Researcher: The target is a GntR family transcriptional regulator from Ruminococcus.

Target sequence: MFQIDAMSREPVYEQIIHQMEQFILTDVLQPEAQIPSVRSVSMTNSINPRTILKAYTELDARGLIQSVPGKGYYVCADAQQKLLEKGREKMKDLTEMLTALAMAGVTKEEITACVEQAFTEAKELQKGGSQA

Starting minibinder: GLTEEEIDFIEDDFLALLSKFMPDDAFWERYERLVNAKNKEEFEAAYRWFMENLKGEKYAEMRELLERLREFFMEQ

The two are predicted to dock like this:
Amino acid sequence: MFQIDAMSREPVYEQIIHQMEQFILTDVLQPEAQIPSVRSVSMTNSINPRTILKAYTELDARGLIQSVPGKGYYVCADAQQKLLEKGREKMKDLTEMLTALAMAGVTKEEITACVEQAFTEAKELQKGGSQA
Amino acid sequence: GLTEEEIDFIEDDFLALLSKFMPDDAFWERYERLVNAKNKEEFEAAYRWFMENLKGEKYAEMRELLERLREFFMEQ
Repeated sequence: MFQIDAMSREPVYEQIIHQMEQFILTDVLQPEAQIPSVRSVSMTNSINPRTILKAYTELDARGLIQSVPGKGYYVCADAQQKLLEKGREKMKDLTEMLTALAMAGVTKEEITACVEQAFTEAKELQKGGSQA
Repeated sequence: GLTEEEIDFIEDDFLALLSKFMPDDAFWERYERLVNAKNKEEFEAAYRWFMENLKGEKYAEMRELLERLREFFMEQ
């Protein structure tokens, strides 16, 4: 399920968080779906269970997943909605970043090319999540 | 004996409660000693440490889960 890159500058637990958020956003993990146990992920990926639990604890704190006693972890019913709302809240941050880039001399054409690449990559991730 | 799936649920339940009530690194170090115990003496030492630190009604569920893990380990 997870694709962990031990050579990445991104800590393993952050990789797990980001991949989980992506699975939720692309409907790979639907609302109320059961998530693999900490032990199962640890064994399958050869990752310390504390690292997995750190990621799951953070996702729980964000209200994206929850522990159900005796039954494991589940995606919260409103997790996808929360992620979509959080993404849209970042539009002001994006405007500030683009303003700083423009003041530094980055052209509108360079920024537009970056935007086009980002949307292409997003479509590829969504097709991969929805394709059998 | 307990199945692998039942052990998964017991461990996940214990870890969830540990994360909720006891974020201290000392508890995580003791948990690692518990699950990585190589013999009965190492397991019993970690188990007893938890029982001394999980007193009271608040932690009754955690103690019950530990007892189930101890029963599984002793069947090995």

Modeller: Every structure and binding effect here is computed, not measured.

Researcher: What does D12→E, in the binder's first helix, do?

Modeller: It ranks worse than the start. D12 rests against target S37 and V38 and hydrogen bonds to the V38 backbone. With glutamate, the binder cannot be placed reliably; the extra methylene may push the carboxylate out of position.

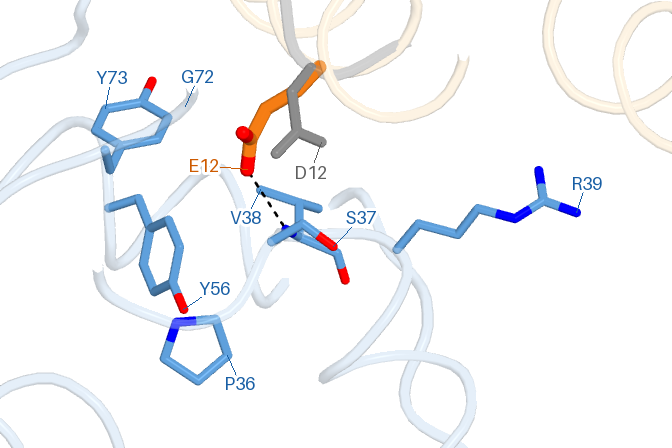
D12→E, with the old side chain gray, the new one orange, and target residues including S37, V38 and R39 blue. In every panel, a dashed line is a polar contact in that particular model; only those that persist from model to model count as bonds in the text.

Researcher: And E4→D with L15→F, in the same helix?

Modeller: The pair is predicted to be deleterious. E4 forms a salt bridge with target R39, while L15 grazes V38 and L53. The mutant's placement is uncertain, so shorter reach and added bulk are both possible causes.

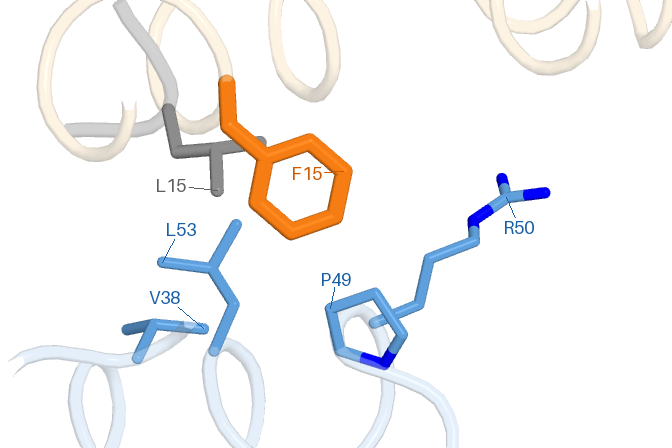
L15→F beside target V38, P49, R50 and L53.

Researcher: What about D12→N?

Modeller: It ranks worse, with no dependable binding mode. Asparagine keeps aspartate's size but loses its charge, suggesting that the target backbone at V38 prefers a carboxylate.

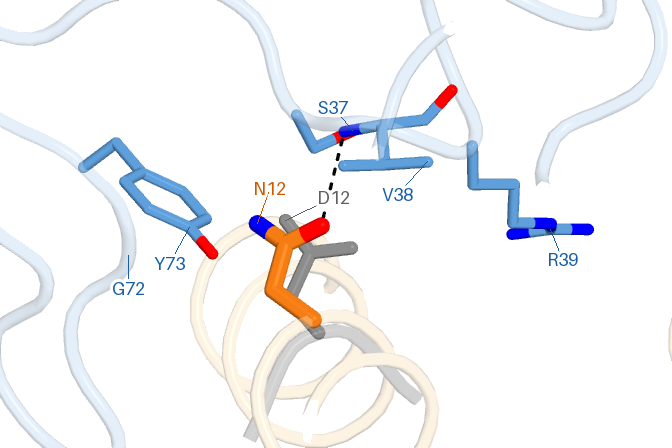
D12→N near target S37, V38 and R39.

Researcher: How does D8→N in helix 1 fare with W28→F in helix 2?

Modeller: This candidate ranks better and becomes the best design so far. N8 touches target R39 without the former salt bridge, and the smaller F28 ring keeps target R50 but leaves L53. Binder D12 gains a hydrogen bond to the R39 backbone, L15 and E32 reach target P49, and D13 loses contact with target P69. The binder may seat better, but neither mutation can be credited alone.

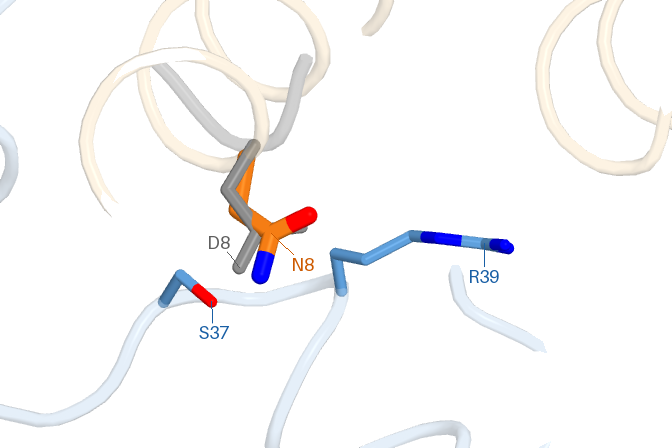
D8→N beside target S37 and R39.

Researcher: On that background, what does F9→I in helix 1 do?

Modeller: It is predicted to be beneficial and is kept. Phenylalanine lies against target Q34, S37, K71 and G72; isoleucine settles on G70, K71 and G72, while binder Y31 gains contact with target P49. A compact hydrophobic group may fit this glycine-rich turn better.

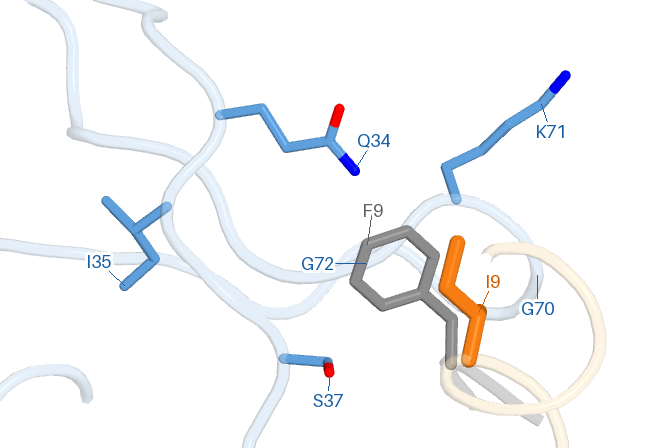
F9→I among target Q34, G70, K71 and G72.

Researcher: And N36→H in helix 2?

Modeller: It ranks worse, so asparagine stays. Histidine trades a hydrogen bond to target R39 for contact with M43, apparently a poor exchange in this setting.

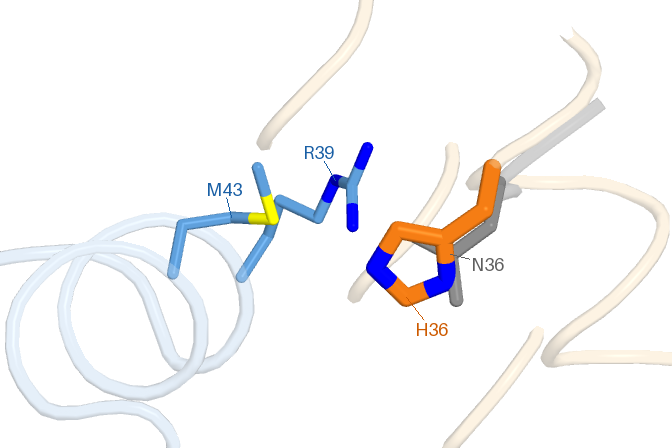
N36→H with target R39 and M43.

Researcher: What happens with E11→A in helix 1?

Modeller: It ranks better and carries forward. Alanine still touches target R39, but the salt bridge goes. R39 instead pairs with binder E4 and hydrogen bonds to N8, letting go of binder V35 and N36. N8 also meets target S37. Removing the glutamate may free the arginine for better-placed partners.

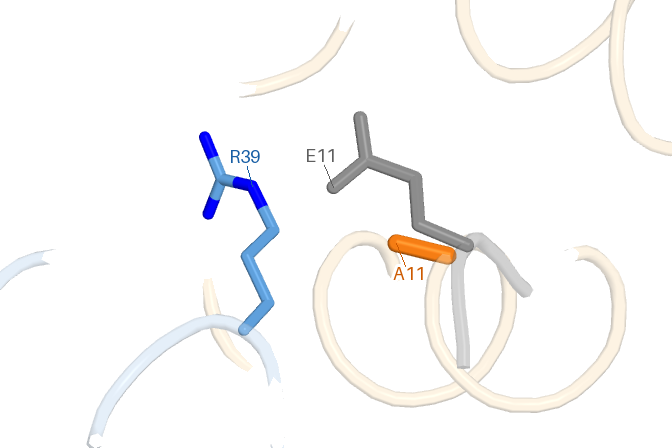
E11→A beside target R39.

Researcher: How about A11→Y with F28→D?

Modeller: Together they are predicted to be neutral and are not adopted. Y11 stays against target R39, which binder V35 contacts again. D28 adds a salt bridge to target R50, but binder D25 loses its own, while D12 and L15 lose contact with target Y73 and V38, respectively. Gains and losses may cancel.

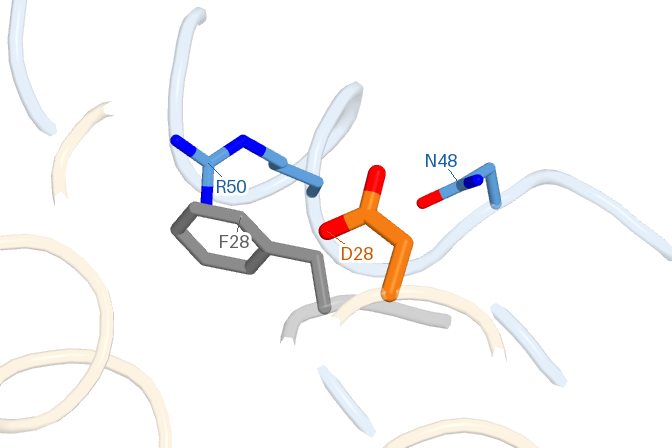
F28→D near target N48 and R50.

Researcher: And F28→R?

Modeller: It ranks far worse. The side chain leaves target R50 for N48. An aromatic ring can lie favorably against arginine, whereas another positive charge probably repels it.

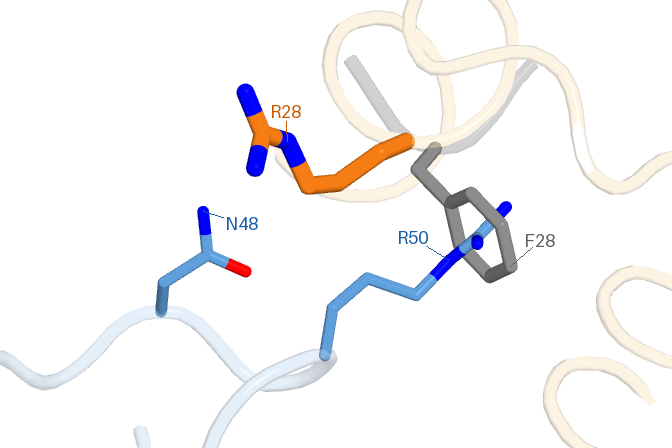
F28→R near target N48 and R50.

Researcher: What do N8→T and, in helix 2, Y31→G do?

Modeller: They are predicted to be strongly deleterious, leaving the binder's position unresolved. Threonine may miss N8's hydrogen bond to target R39. Glycine removes the ring that covers target P49 and could loosen the helix. Either might be responsible.

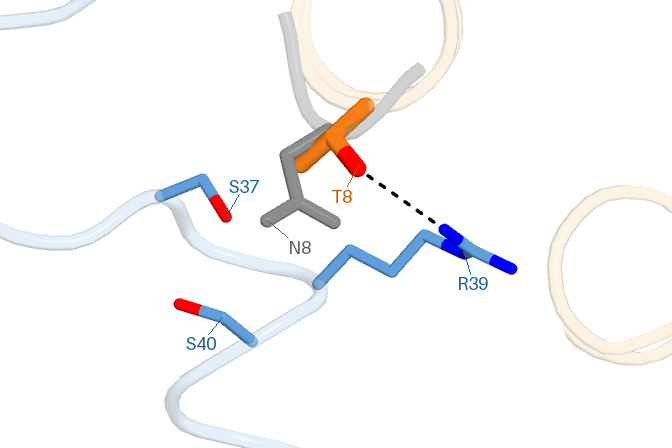
N8→T beside target S37, R39 and S40.

Researcher: What about I9→E with L15→A?

Modeller: This candidate ranks far worse and yields no trustworthy complex. I9 normally meets the target's G70 and K71, and L15 its V38 and L53. Charging one and shortening the other plausibly strips helix 1 of nonpolar support.

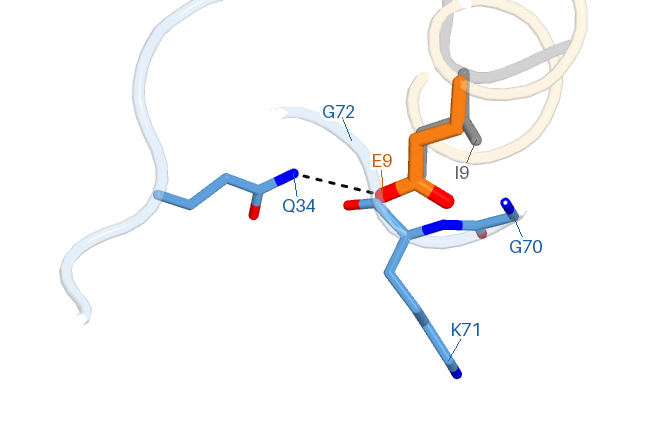
I9→E among target Q34, G70, K71 and G72.

Researcher: And D12→E combined with E32→Q in helix 2?

Modeller: The prediction is strongly deleterious, with no clear docking arrangement. In the best design so far, D12 hydrogen bonds to the target backbone at V38 and R39, and E32 to target N48. D12→E already ranks worse alone, making it a suspect, but the share of E32→Q is unknown.

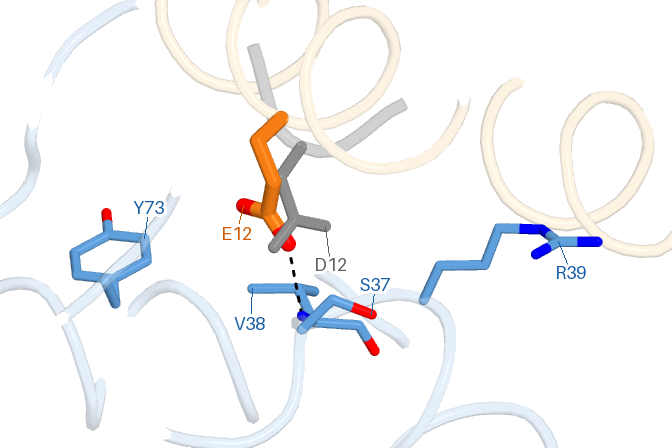
D12→E with target S37, V38, R39 and Y73.

Researcher: What does A16→I in helix 1 do?

Modeller: It ranks better and is retained. Alanine has no consistent partner, while isoleucine reaches target Y73, which binder D12 stops touching. The larger hydrophobic side chain probably covers the tyrosine ring more effectively.

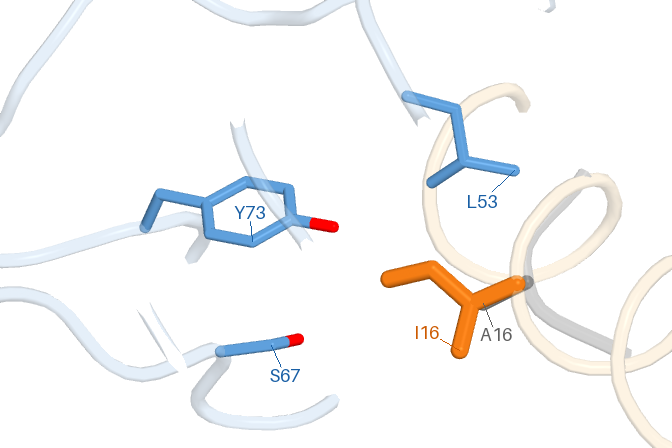
A16→I near target L53, S67 and Y73.

Researcher: How do the neighboring mutations D12→R and D13→H fare?

Modeller: They rank far worse, and the binder has no reliable placement. The aspartates hydrogen bond to the target backbone, D12 at V38 and R39 and D13 at G70. Backbone NH groups suit small acceptors, so a long, positive arginine seems a poor match, though histidine may contribute too.

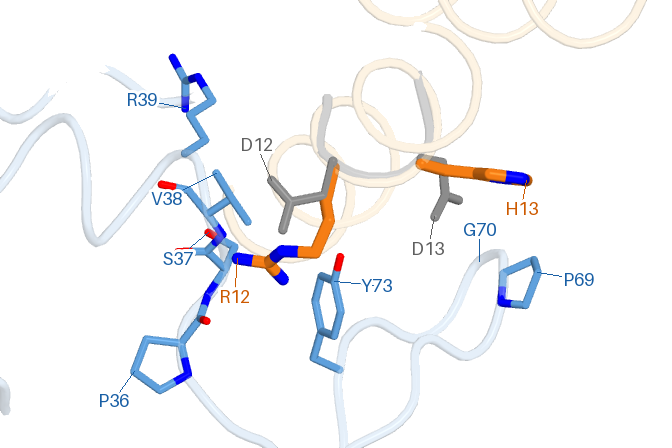
D12→R and D13→H laid onto the earlier design's pose, near target V38, R39 and G70.

Researcher: And E32→S with L69→N in helix 4?

Modeller: The pair is predicted to be deleterious. Serine loses E32's hydrogen bond to target N48 and its contact with P49. Binder I9 slips off target G72, although V35 and N36 gain hydrogen bonds to target R39. Position 69 has no stable target contact either way, so any effect there might come through the binder's fold.

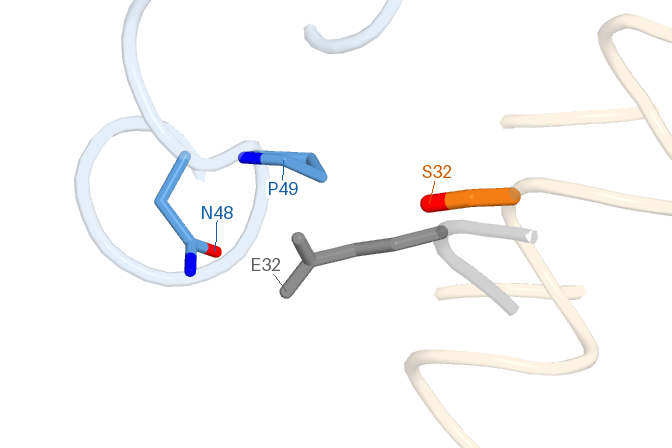
E32→S beside target N48 and P49.

Researcher: What about I7→A in helix 1 together with N36→H?

Modeller: This ranks better, and both mutations join the best design so far. Alanine gives up a glancing contact with target R39. H36 hydrogen bonds to target S42 and leans on M43, while binder E32 fits more closely against target N48. Unlike in the earlier N36→H candidate, asparagine here has no R39 bond to lose. That may explain the reversal, but I7→A could also matter.

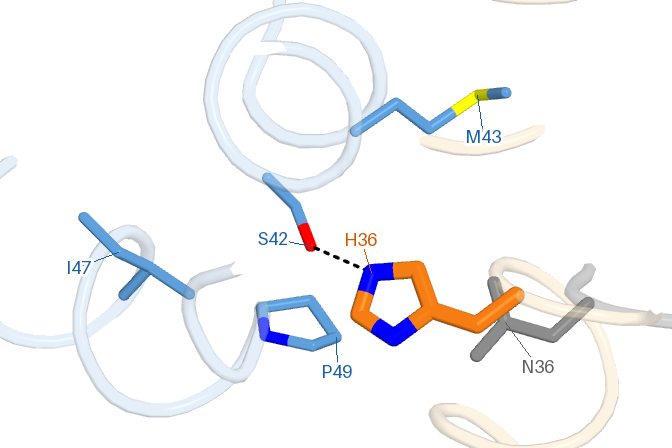
N36→H among target S42, M43, I47 and P49.

Researcher: What does I16→P do?

Modeller: It is predicted to be strongly deleterious. Proline only brushes target L53 and Y73, and binder I9 loses target G72. Binder D12 regains Y73 and V35 bonds to target R39, evidently without compensating. Lacking a backbone NH, proline probably also distorts helix 1.

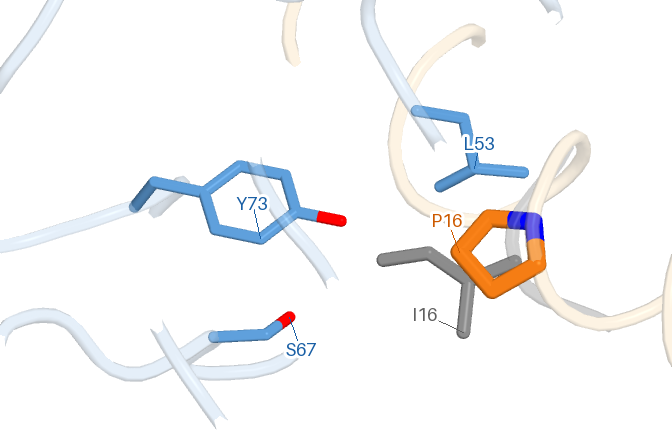
I16→P near target L53, S67 and Y73.

Researcher: And E32→S with N53→R in the binder's third helix?

Modeller: It ranks about the same and is not kept. Serine loses target N48 but still touches P49, and binder position 53 has no lasting target contact before or after. The N48 hydrogen bond may therefore be dispensable, and the earlier E32→S result may owe something to L69→N.

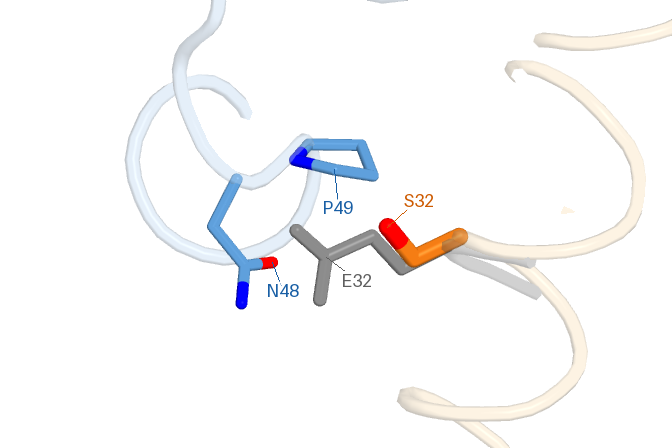
E32→S with target N48 and P49.

Researcher: How does F28→M fare?

Modeller: It ranks worse. Both side chains lie against target R50, so the contacts do not explain the difference. A flat, rigid ring may suit arginine better than a flexible chain.

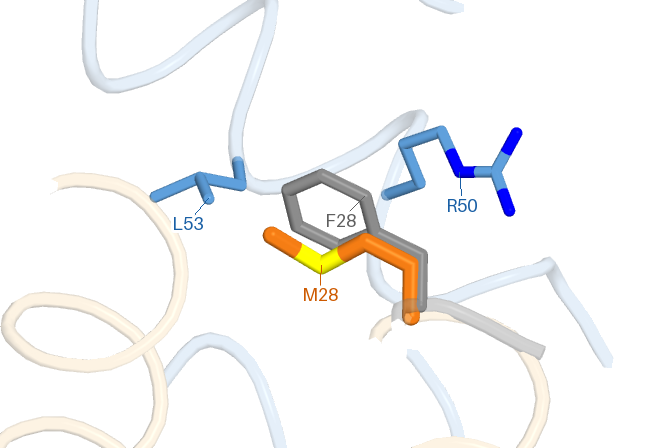
F28→M beside target R50 and L53.

Researcher: Which design is best overall?

Modeller: The one carrying I7→A, D8→N, F9→I, E11→A, A16→I, W28→F and N36→H. It ranks far better than the start, with a confidently predicted interface.

Final sequence: GLTEEEANIIADDFLILLSKFMPDDAFFERYERLVHAKNKEEFEAAYRWFMENLKGEKYAEMRELLERLREFFMEQ

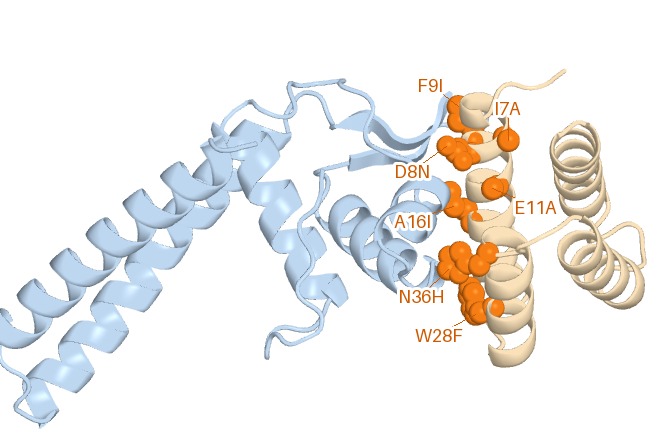
The final complex, with the target pale blue, the binder pale orange, and side chains that differ from the start as orange spheres.

Researcher: What does this target want from a binder?

Modeller: The predictions favor aspartate at binder position 12, facing the target backbone at V38 and R39, with D13 bonding to the backbone of target G70. Around them they favor aliphatic side chains: I9 on the target's G70 to G72 turn, L15 on its V38 and L53, and I16 on its Y73. Target R39 appears best served by acidic E4 and polar N8, with a small alanine at 11.

On helix 2, the favored arrangement sets aromatic F28 and acidic D25 against target R50, Y31 against target P49, and, in this background, H36 against target S42 and M43. Position 32 seems more tolerant. Several of these preferences rest only on paired mutations or modelled contacts.

The predictions argue against lengthening or neutralizing D12, proline at 16, and arginine or methionine at 28. Paired mutations also caution against charging position 9 or trimming away the side chains at 15 and 31.